Engineer: What is the target?

Analyst: It is a DUF1636 domain-containing protein from Acidisoma, possibly just one domain of it. The binder is a nanobody.

Engineer: These are the sequences, each numbered consecutively rather than by an antibody scheme.

Target: MANDVTPQTNLHICITCGHPDEPRPGLTLHDLVASLMTEDEPFTLRAVKCLARCGEGCSLAVTAPGKWGYLLSRLTPDLAADILTYARAYAAHETGALLPSRRPESLRHNVVVGRIPAMETAP

Starting binder: QVQLVESGGGLVQAGGSLRLSCAASGSDFRIIAMGWYRQAPGKQRELVAVIYSSGITKYADSVEGRSTISSDNAKNTVYLQLSSLKPEDTAVYYCNARAIPGYEVRRKYDYWGQGTQVTVSS

This is the structural model for those sequences.
């Protein structure tokens, strides 16, 4: 039994974007990220049904209590390794607001849709 | 739990072909990739080919151009066709399945078959 602290960071990947009769790139991305995960990841990978960006490629969100939330879009399944790297860096960052230079190159520009301020935690 | 049943190994002459099959069964897990690894005596187990549920495939350099991995998703079965076999392809071939317990993922899980011997004679 590992002395595991439940990760507070969530990586949400939208799995519903695409047409019913063709491979769904979001599900592909989710599964590729999952296939690269190790037993010590500082985040939980979660499928979500919609992030309101279905027309703009694959999308994801990273969230954690007390940190800025980020919504990314215009992603493709071949970015799975970079997304894993990004999720690890986000989890390690005190506020979640990584500078673009602290993200893999593929995730620096044109993919950030927006960010949400950190929610205040009740004492 | 995922259980893997392998078939298709055996003795074959150099230059020949062989088709390996692996059927997966089980519950409470979703299989996201299946593939084949091999281990020759005195060597580490190495990837041969993998196919993801999306249909994406990857091959080791040593078998690229001589191998085809495919799947029958309705049967949870993966196939590896090897051709132009060489004595250095002699190894125990292991089926692998990568699975997750659903759509909330803390880690992946790997399942392995017991292995099937492929022997290529000169």
């Amino acid at each position: 039994m590992a002395n595991d602290v439940t990760p507070q960071t969530n990586l949400h990947i939208c799995i519903t974007c695409g047409h019913p009769d063709e491979p769904r790139p979001g599900l592909t991305l989710h599964d590729l990220v999952a296939s690269l995960m190790t037993e010590d990841e500082p985040f939980t990978l979660r499928a979500v049904k919609c992030l309101a960006r279905c027309g703009e490629g694959c999308s994801l969100a990273v969230t954690a209590p007390g940190k800025w939330g980020y919504l990314l879009s215009r992603l493709t399944p071949d970015l799975a390794a970079d997304i894993l790297t990004y999720a690890r860096a986000y989890a390690a960052h005190e506020t979640g607001a990584l500078l673009p230079s602290r993200r893999p190159e593929s995730l620096r520009h044109n993919v950030v849709v927006g960010r949400i301020p950190a929610m205040e935690t009740a004492p | 739990q995922v259980q893997l049943v392998e078939s298709g190994g055996g003795l074959v002459q150099a230059g020949g072909s062989l088709r390996l099959s692996c059927a997966a069964s089980g519950s409470d897990f979703r299989i996201i990739a299946m593939g084949w690894y091999r281990q020759a005596p005195g060597k580490q187990r190495e990837l041969v080919a993998v196919i993801y549920s999306s249909g994406i495939t990857k091959y080791a350099d040593s078998v690229e151009g001589r191998s085809t991995i495919s799947s029958d998703n309705a049967k949870n079965t993966v196939y590896l066709q090897l051709s132009s076999l060489k004595p250095e392809d002699t190894a125990v071939y292991y089926c692998n399945a990568r699975a997750i317990p659903g759509y909330e993922v803390r880690r992946k899980y790997d399942y392995w078959g017991q292995g099937t011997q492929v022997t290529v004679s000169s």

Where is the site?

Analyst: It covers the target's helix from Leu27 to Leu36, its strand from Thr44 to Ala47, and nearby loops. All structures and outcomes here are computed predictions and may not reflect real binding.

Engineer: The first design has Y103G in CDR3. Does it bind worse than its parent, the best design so far?

Analyst: Yes, it is predicted to be far worse. Tyr103 packs against the target's Ile15 and Ala47, pairing backbones with Ala47. With glycine, no reliable pose emerges, probably because the packing disappears and the loop loosens.

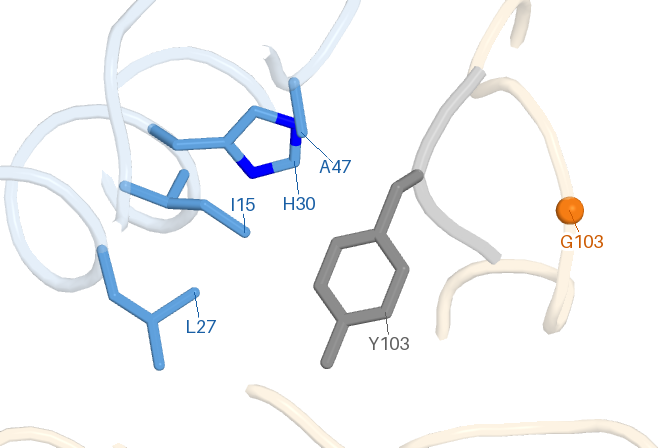
Y103G is overlaid on the parent's pose near Ile15, Leu27, His30 and Ala47, with old side chains gray, new ones orange and target residues blue. Throughout, dashed lines are the polar contacts of just the one model drawn; the text counts only contacts that most of the models share.

Engineer: With S54T in CDR2 and E104K in CDR3, does the binder attach better?

Analyst: No, it is expected to attach far less well. Ser54 rests on the target's Thr28, and Glu104 forms a salt bridge with its Arg46. The variant has no dependable pose. Lysine facing arginine suggests repulsion, though neither substitution is isolated.

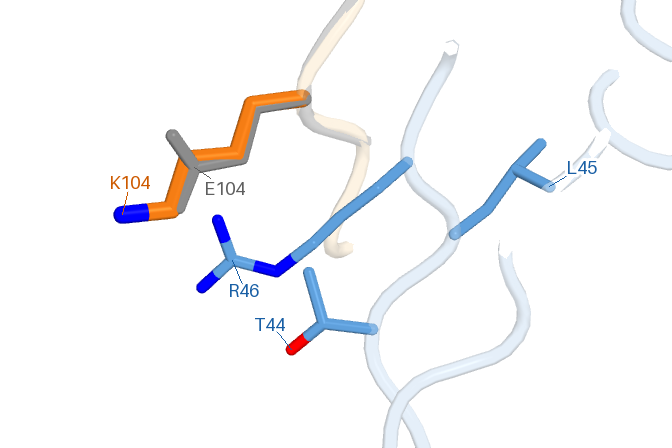
E104K is shown with the target's Thr44, Leu45 and Arg46.

Engineer: Do F29L in CDR1 and Y52F in CDR2 damage binding?

Analyst: They don't; predicted binding improves, and this design becomes the parent. Neither side chain at position 29 makes steady target contact. Tyr52 packs against the target's Leu32, while Phe52, lacking the hydroxyl, also touches Ser35. Either substitution could be responsible.

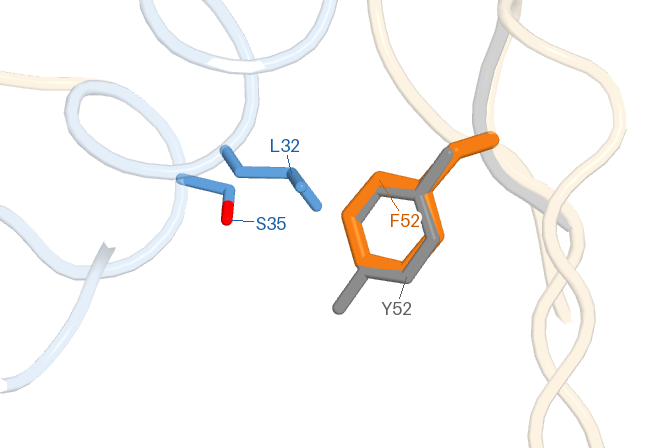
Y52F is shown with the target's Leu32 and Ser35.

Engineer: Does I32V in CDR1 make a tighter or looser binder?

Analyst: Tighter, by prediction, so it carries forward. The binder's Ile32 touches the target's Asp31, Ala34 and Ser35; valine gives up Ala34. Meanwhile, Tyr103 gains packing on the target's Leu27 and a backbone hydrogen bond to its His30. The smaller side chain may let CDR3 settle against the helix.

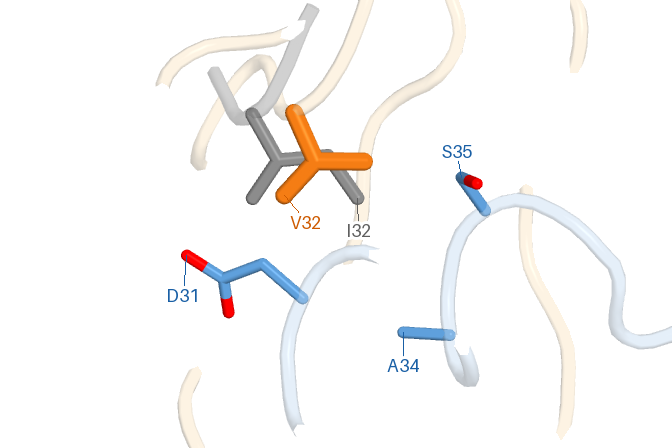
I32V is shown with the target's Asp31, Ala34 and Ser35.

Engineer: Following G102S in CDR3, how does the binder compare with the parent?

Analyst: Its modelled binding is much worse. Gly102 only grazes the target's His30, yet serine leaves the pose uncertain. Contacts don't explain this; the loop may need a backbone shape that glycine adopts more easily.

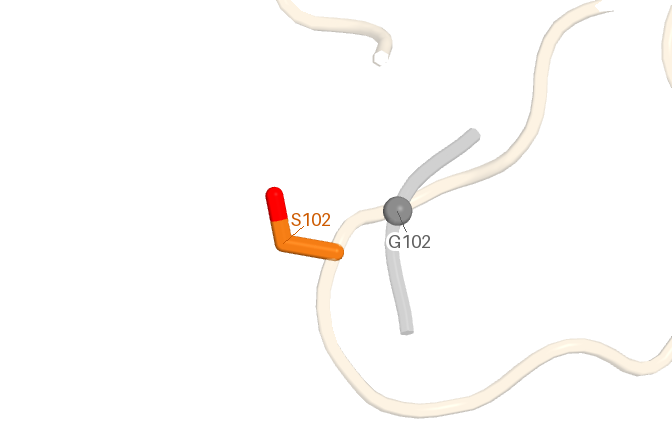
G102S is shown with no target residue close enough to be drawn.

Engineer: How do you rate R106W in CDR3?

Analyst: Most likely very harmful to computed binding. Arg106 hydrogen-bonds to the backbone of the target's Val5 and lies against Pro7. Tryptophan gives no reliable pose, perhaps because its rigid ring cannot reproduce arginine's flexible reach and polar tip.

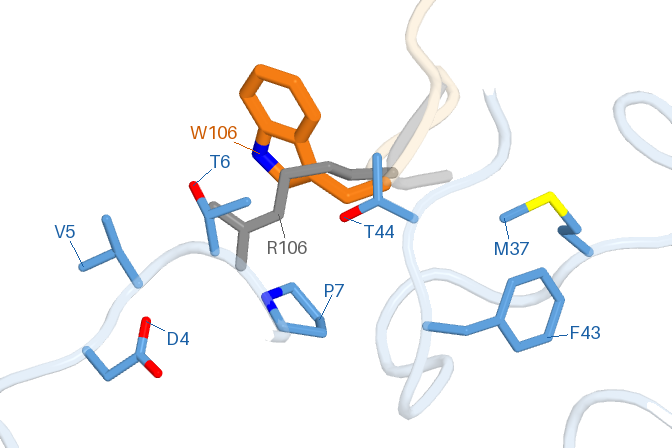
R106W is shown with target residues including Val5, Pro7 and Thr44.

Engineer: Is the design with F52T and R106L worse than the parent?

Analyst: Yes, far worse in the prediction, with no settled pose. Threonine removes the ring covering the target's Leu32 and Ser35, and leucine's side chain cannot hydrogen-bond to its Val5. Either loss could matter.

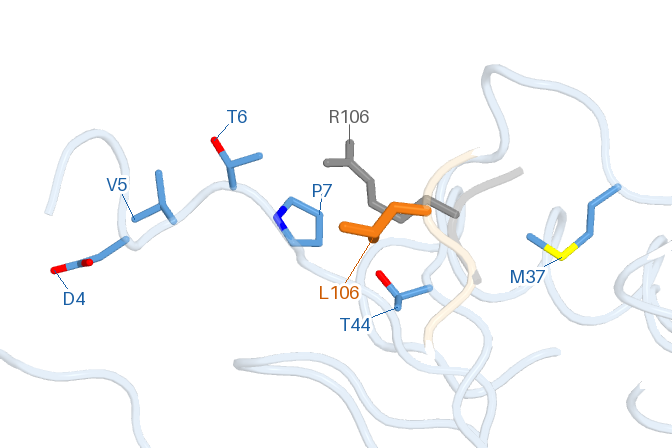
R106L is shown with target residues including Val5, Pro7 and Met37.

Engineer: After V105Y in CDR3, does the binder attach better?

Analyst: No, predicted attachment is much poorer. Val105 nestles among the target's Ala34, Met37 and Leu45, pairing backbones with Leu45. Tyrosine yields no trustworthy pose, suggesting that this hydrophobic space between helix and strand cannot hold a ring.

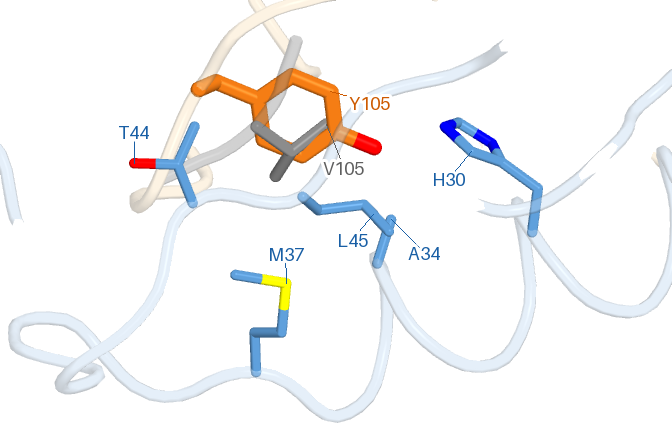
V105Y is shown with target residues including Ala34, Met37 and Leu45.

Engineer: Do F52L and R106K damage binding?

Analyst: They do; modelled binding suffers badly. Leu52 keeps the target's Leu32 but loses Ser35. Lys106 touches its Thr44 instead of Val5 and Pro7. The binder's Ser53 gains a hydrogen bond to Asp31, but Glu104 loses Thr44 and Val105 loses Ala34. Keeping a hydrophobic residue and a positive charge seems insufficient, though their effects cannot be separated.

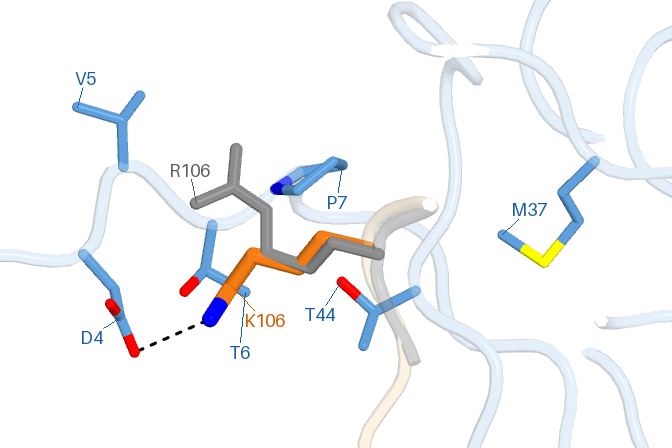
R106K is shown with target residues including Val5, Pro7 and Thr44.

Engineer: With S54G in CDR2 and I100V in CDR3, is binding tighter or looser?

Analyst: It is expected to be tighter, making this the new parent. Ser54 and Ile100 pack on the target's Thr28 and Ala34 respectively, whereas their replacements merely brush the surface. Ser53 gains the hydrogen bond to the target's Asp31, and Tyr103 now packs against its His30. Less bulk may help these neighbors seat, but the credit belongs to the pair.

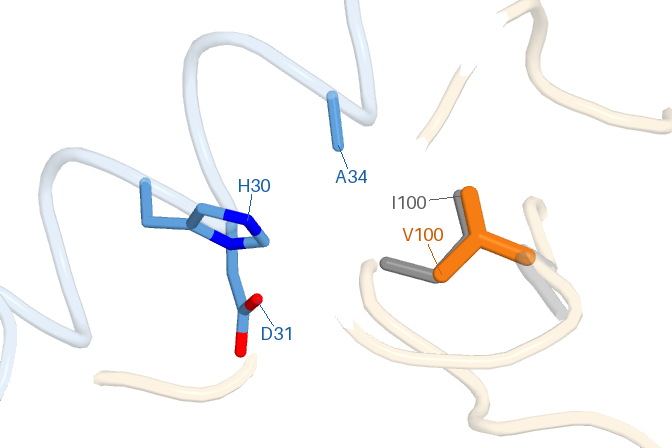
I100V is shown with the target's His30, Asp31 and Ala34.

Engineer: Following R106A, how does the binder compare?

Analyst: It is predicted to bind worse. Arg106 engages the target's Val5, Pro7 and Thr44, while alanine only skims Met37, Thr38, Glu41 and Phe43. The binder's Lys108 gains a hydrogen bond to the Met37 backbone, which apparently cannot replace arginine's contacts.

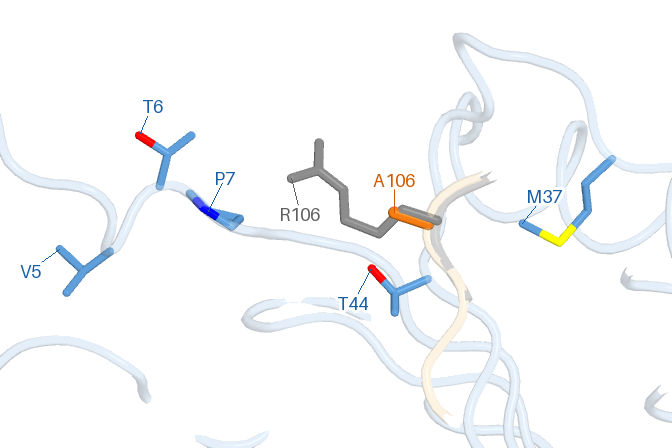
R106A is shown with target residues including Val5, Pro7 and Thr44.

Engineer: How do you rate R30L in CDR1 together with F52Y?

Analyst: Very harmful, on the prediction, leaving no convincing pose. Leucine cannot keep Arg30's salt bridge with the target's Asp31, and tyrosine adds a hydroxyl to the ring against its Leu32 and Ser35. The lost charge is a plausible cause, but this pair alone cannot establish that.

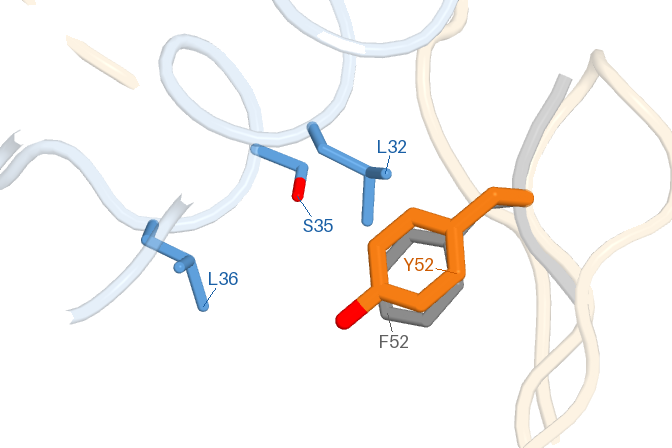
F52Y is overlaid on the parent's pose beside the target's Leu32, Ser35 and Leu36.

Engineer: Is the Y103M design worse than the parent?

Analyst: No, their predicted binding is comparable, and the parent stays. Methionine keeps contact with the target's His30 and Ala47, including the backbone hydrogen bond to His30. It trades Leu27 for Ile15 and loses the backbone pairing with Ala47. Given the glycine result, hydrophobic bulk seems to matter more here than a ring.

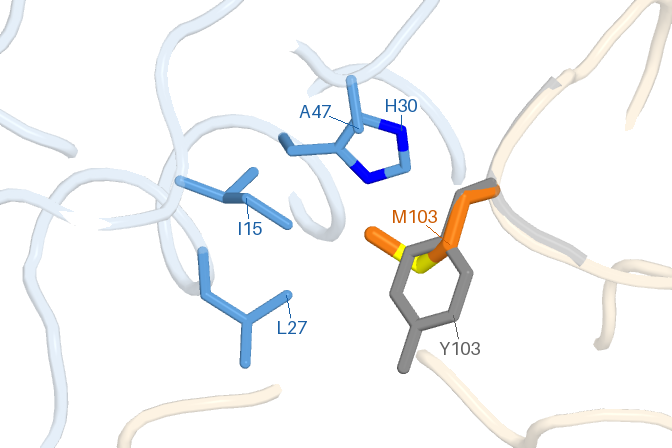
Y103M is shown with the target's Ile15, Leu27, His30 and Ala47.

Engineer: After V105W, does the binder attach better?

Analyst: No, it is modelled to attach far less well, with no stable placement. Tryptophan is even larger than tyrosine and probably overfills the space valine occupies among the target's Ala34, Met37 and Leu45.

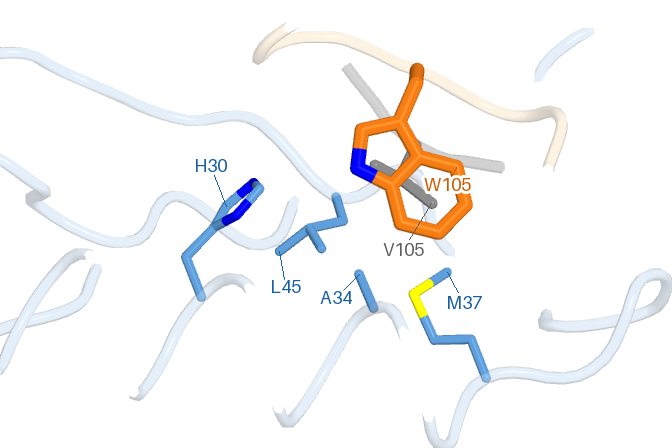
V105W is shown with the target's His30, Ala34, Met37 and Leu45.

Engineer: Does V100L damage binding?

Analyst: It does; predicted binding falls sharply. Val100 makes only glancing contact with the target's Ala34, and leucine leaves no reliable pose. Size alone cannot explain it, since isoleucine works here in earlier designs. Valine and isoleucine both branch next to the backbone, which may support the loop's shape.

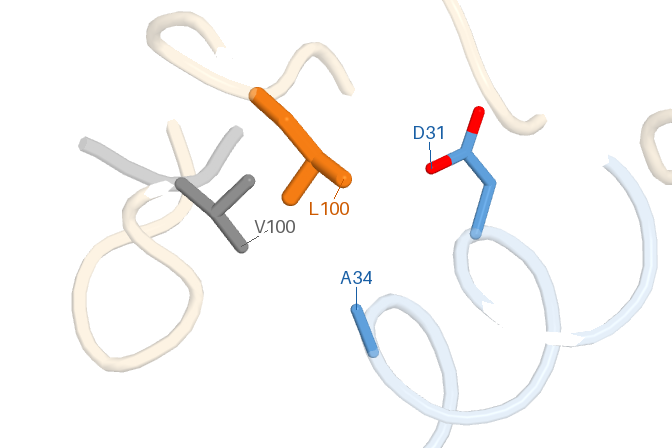
V100L is shown with the target's Asp31 and Ala34.

Engineer: Is F52Y alone tighter or looser?

Analyst: Neither; expected affinity roughly matches the parent, which keeps Phe52. Both rings pack against the target's Leu32 and Ser35. That points to R30L as the damaging partner of F52Y, and cautions against crediting Y52F for the earlier gain with F29L.

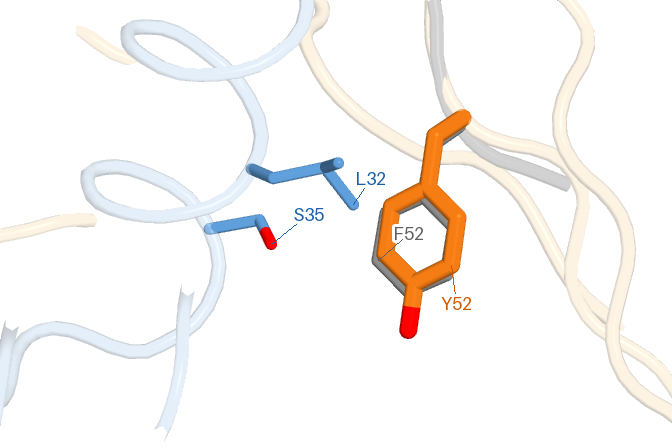
F52Y is shown with the target's Leu32 and Ser35.

Engineer: Following V105L, how does the binder compare?

Analyst: Its computed binding is far worse, and the pose is unresolved. Leucine is hydrophobic too, but longer and differently branched. The fit among the target's Ala34, Met37 and Leu45 seems exacting, and valine's branching may also favor strand-like pairing with Leu45.

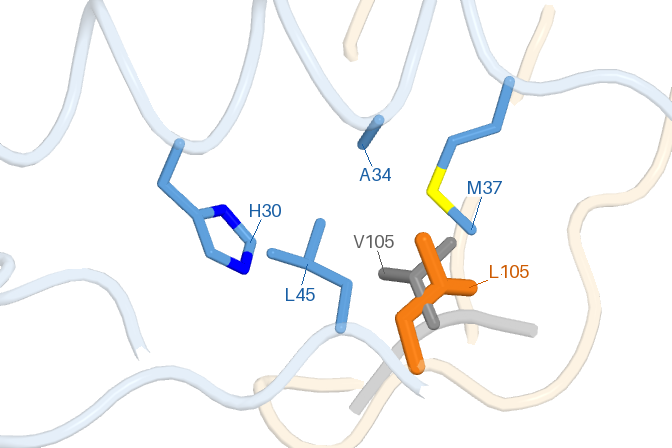
V105L is shown with the target's His30, Ala34, Met37 and Leu45.

Engineer: How do you rate Y103F with R106Y?

Analyst: Most likely harmful to predicted binding. Phe103 preserves tyrosine's contacts and adds the target's Ile15. Tyr106 gives up Val5, Pro7 and Thr44 for faint contacts around Met37, and Glu104 also loses Thr44. The losses implicate R106Y, although it is not isolated.

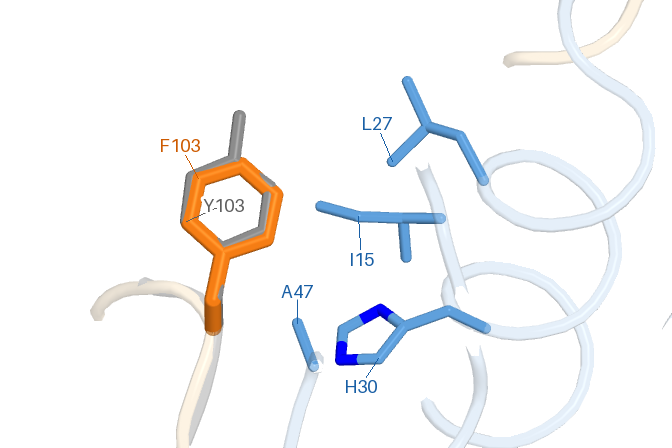
Y103F is shown with the target's Ile15, Leu27, His30 and Ala47.

Engineer: Which design is best overall?

Analyst: The one carrying F29L, I32V, Y52F, S54G and I100V. It is predicted to bind far better than the start, with a confidently modelled interface.

Its sequence is: QVQLVESGGGLVQAGGSLRLSCAASGSDLRIVAMGWYRQAPGKQRELVAVIFSGGITKYADSVEGRSTISSDNAKNTVYLQLSSLKPEDTAVYYCNARAVPGYEVRRKYDYWGQGTQVTVSS

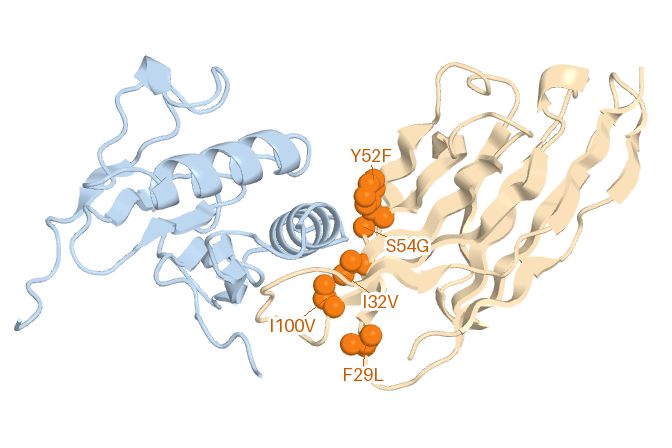
The final complex has the target in pale blue, the binder in pale orange and the substituted side chains as orange spheres.

Engineer: What does this target want from a binder?

Analyst: The predictions favor a CDR3 that pairs backbones with the target's strand. Binder position 103 needs a sizeable hydrophobic side chain, such as tyrosine or methionine, and 105 needs compact valine. Arg106 reaches the target's Val5 and Pro7, and no design replacing it matches its parent.

Along the target's helix, they favor phenylalanine or tyrosine at binder position 52, valine at 32, and Gly54 together with Val100. The binder's Arg30 and Ser53 meet the target's Asp31, while Glu104 meets its Arg46. Arg107 pairs with the target's Glu39, and Arg98 and Lys108 rest on its Ser35, though these positions are never varied.

The predictions argue against larger residues at 105, leucine at 100, serine at 102 and glycine at 103, and probably against disrupting the salt bridges made by Arg30 and Glu104.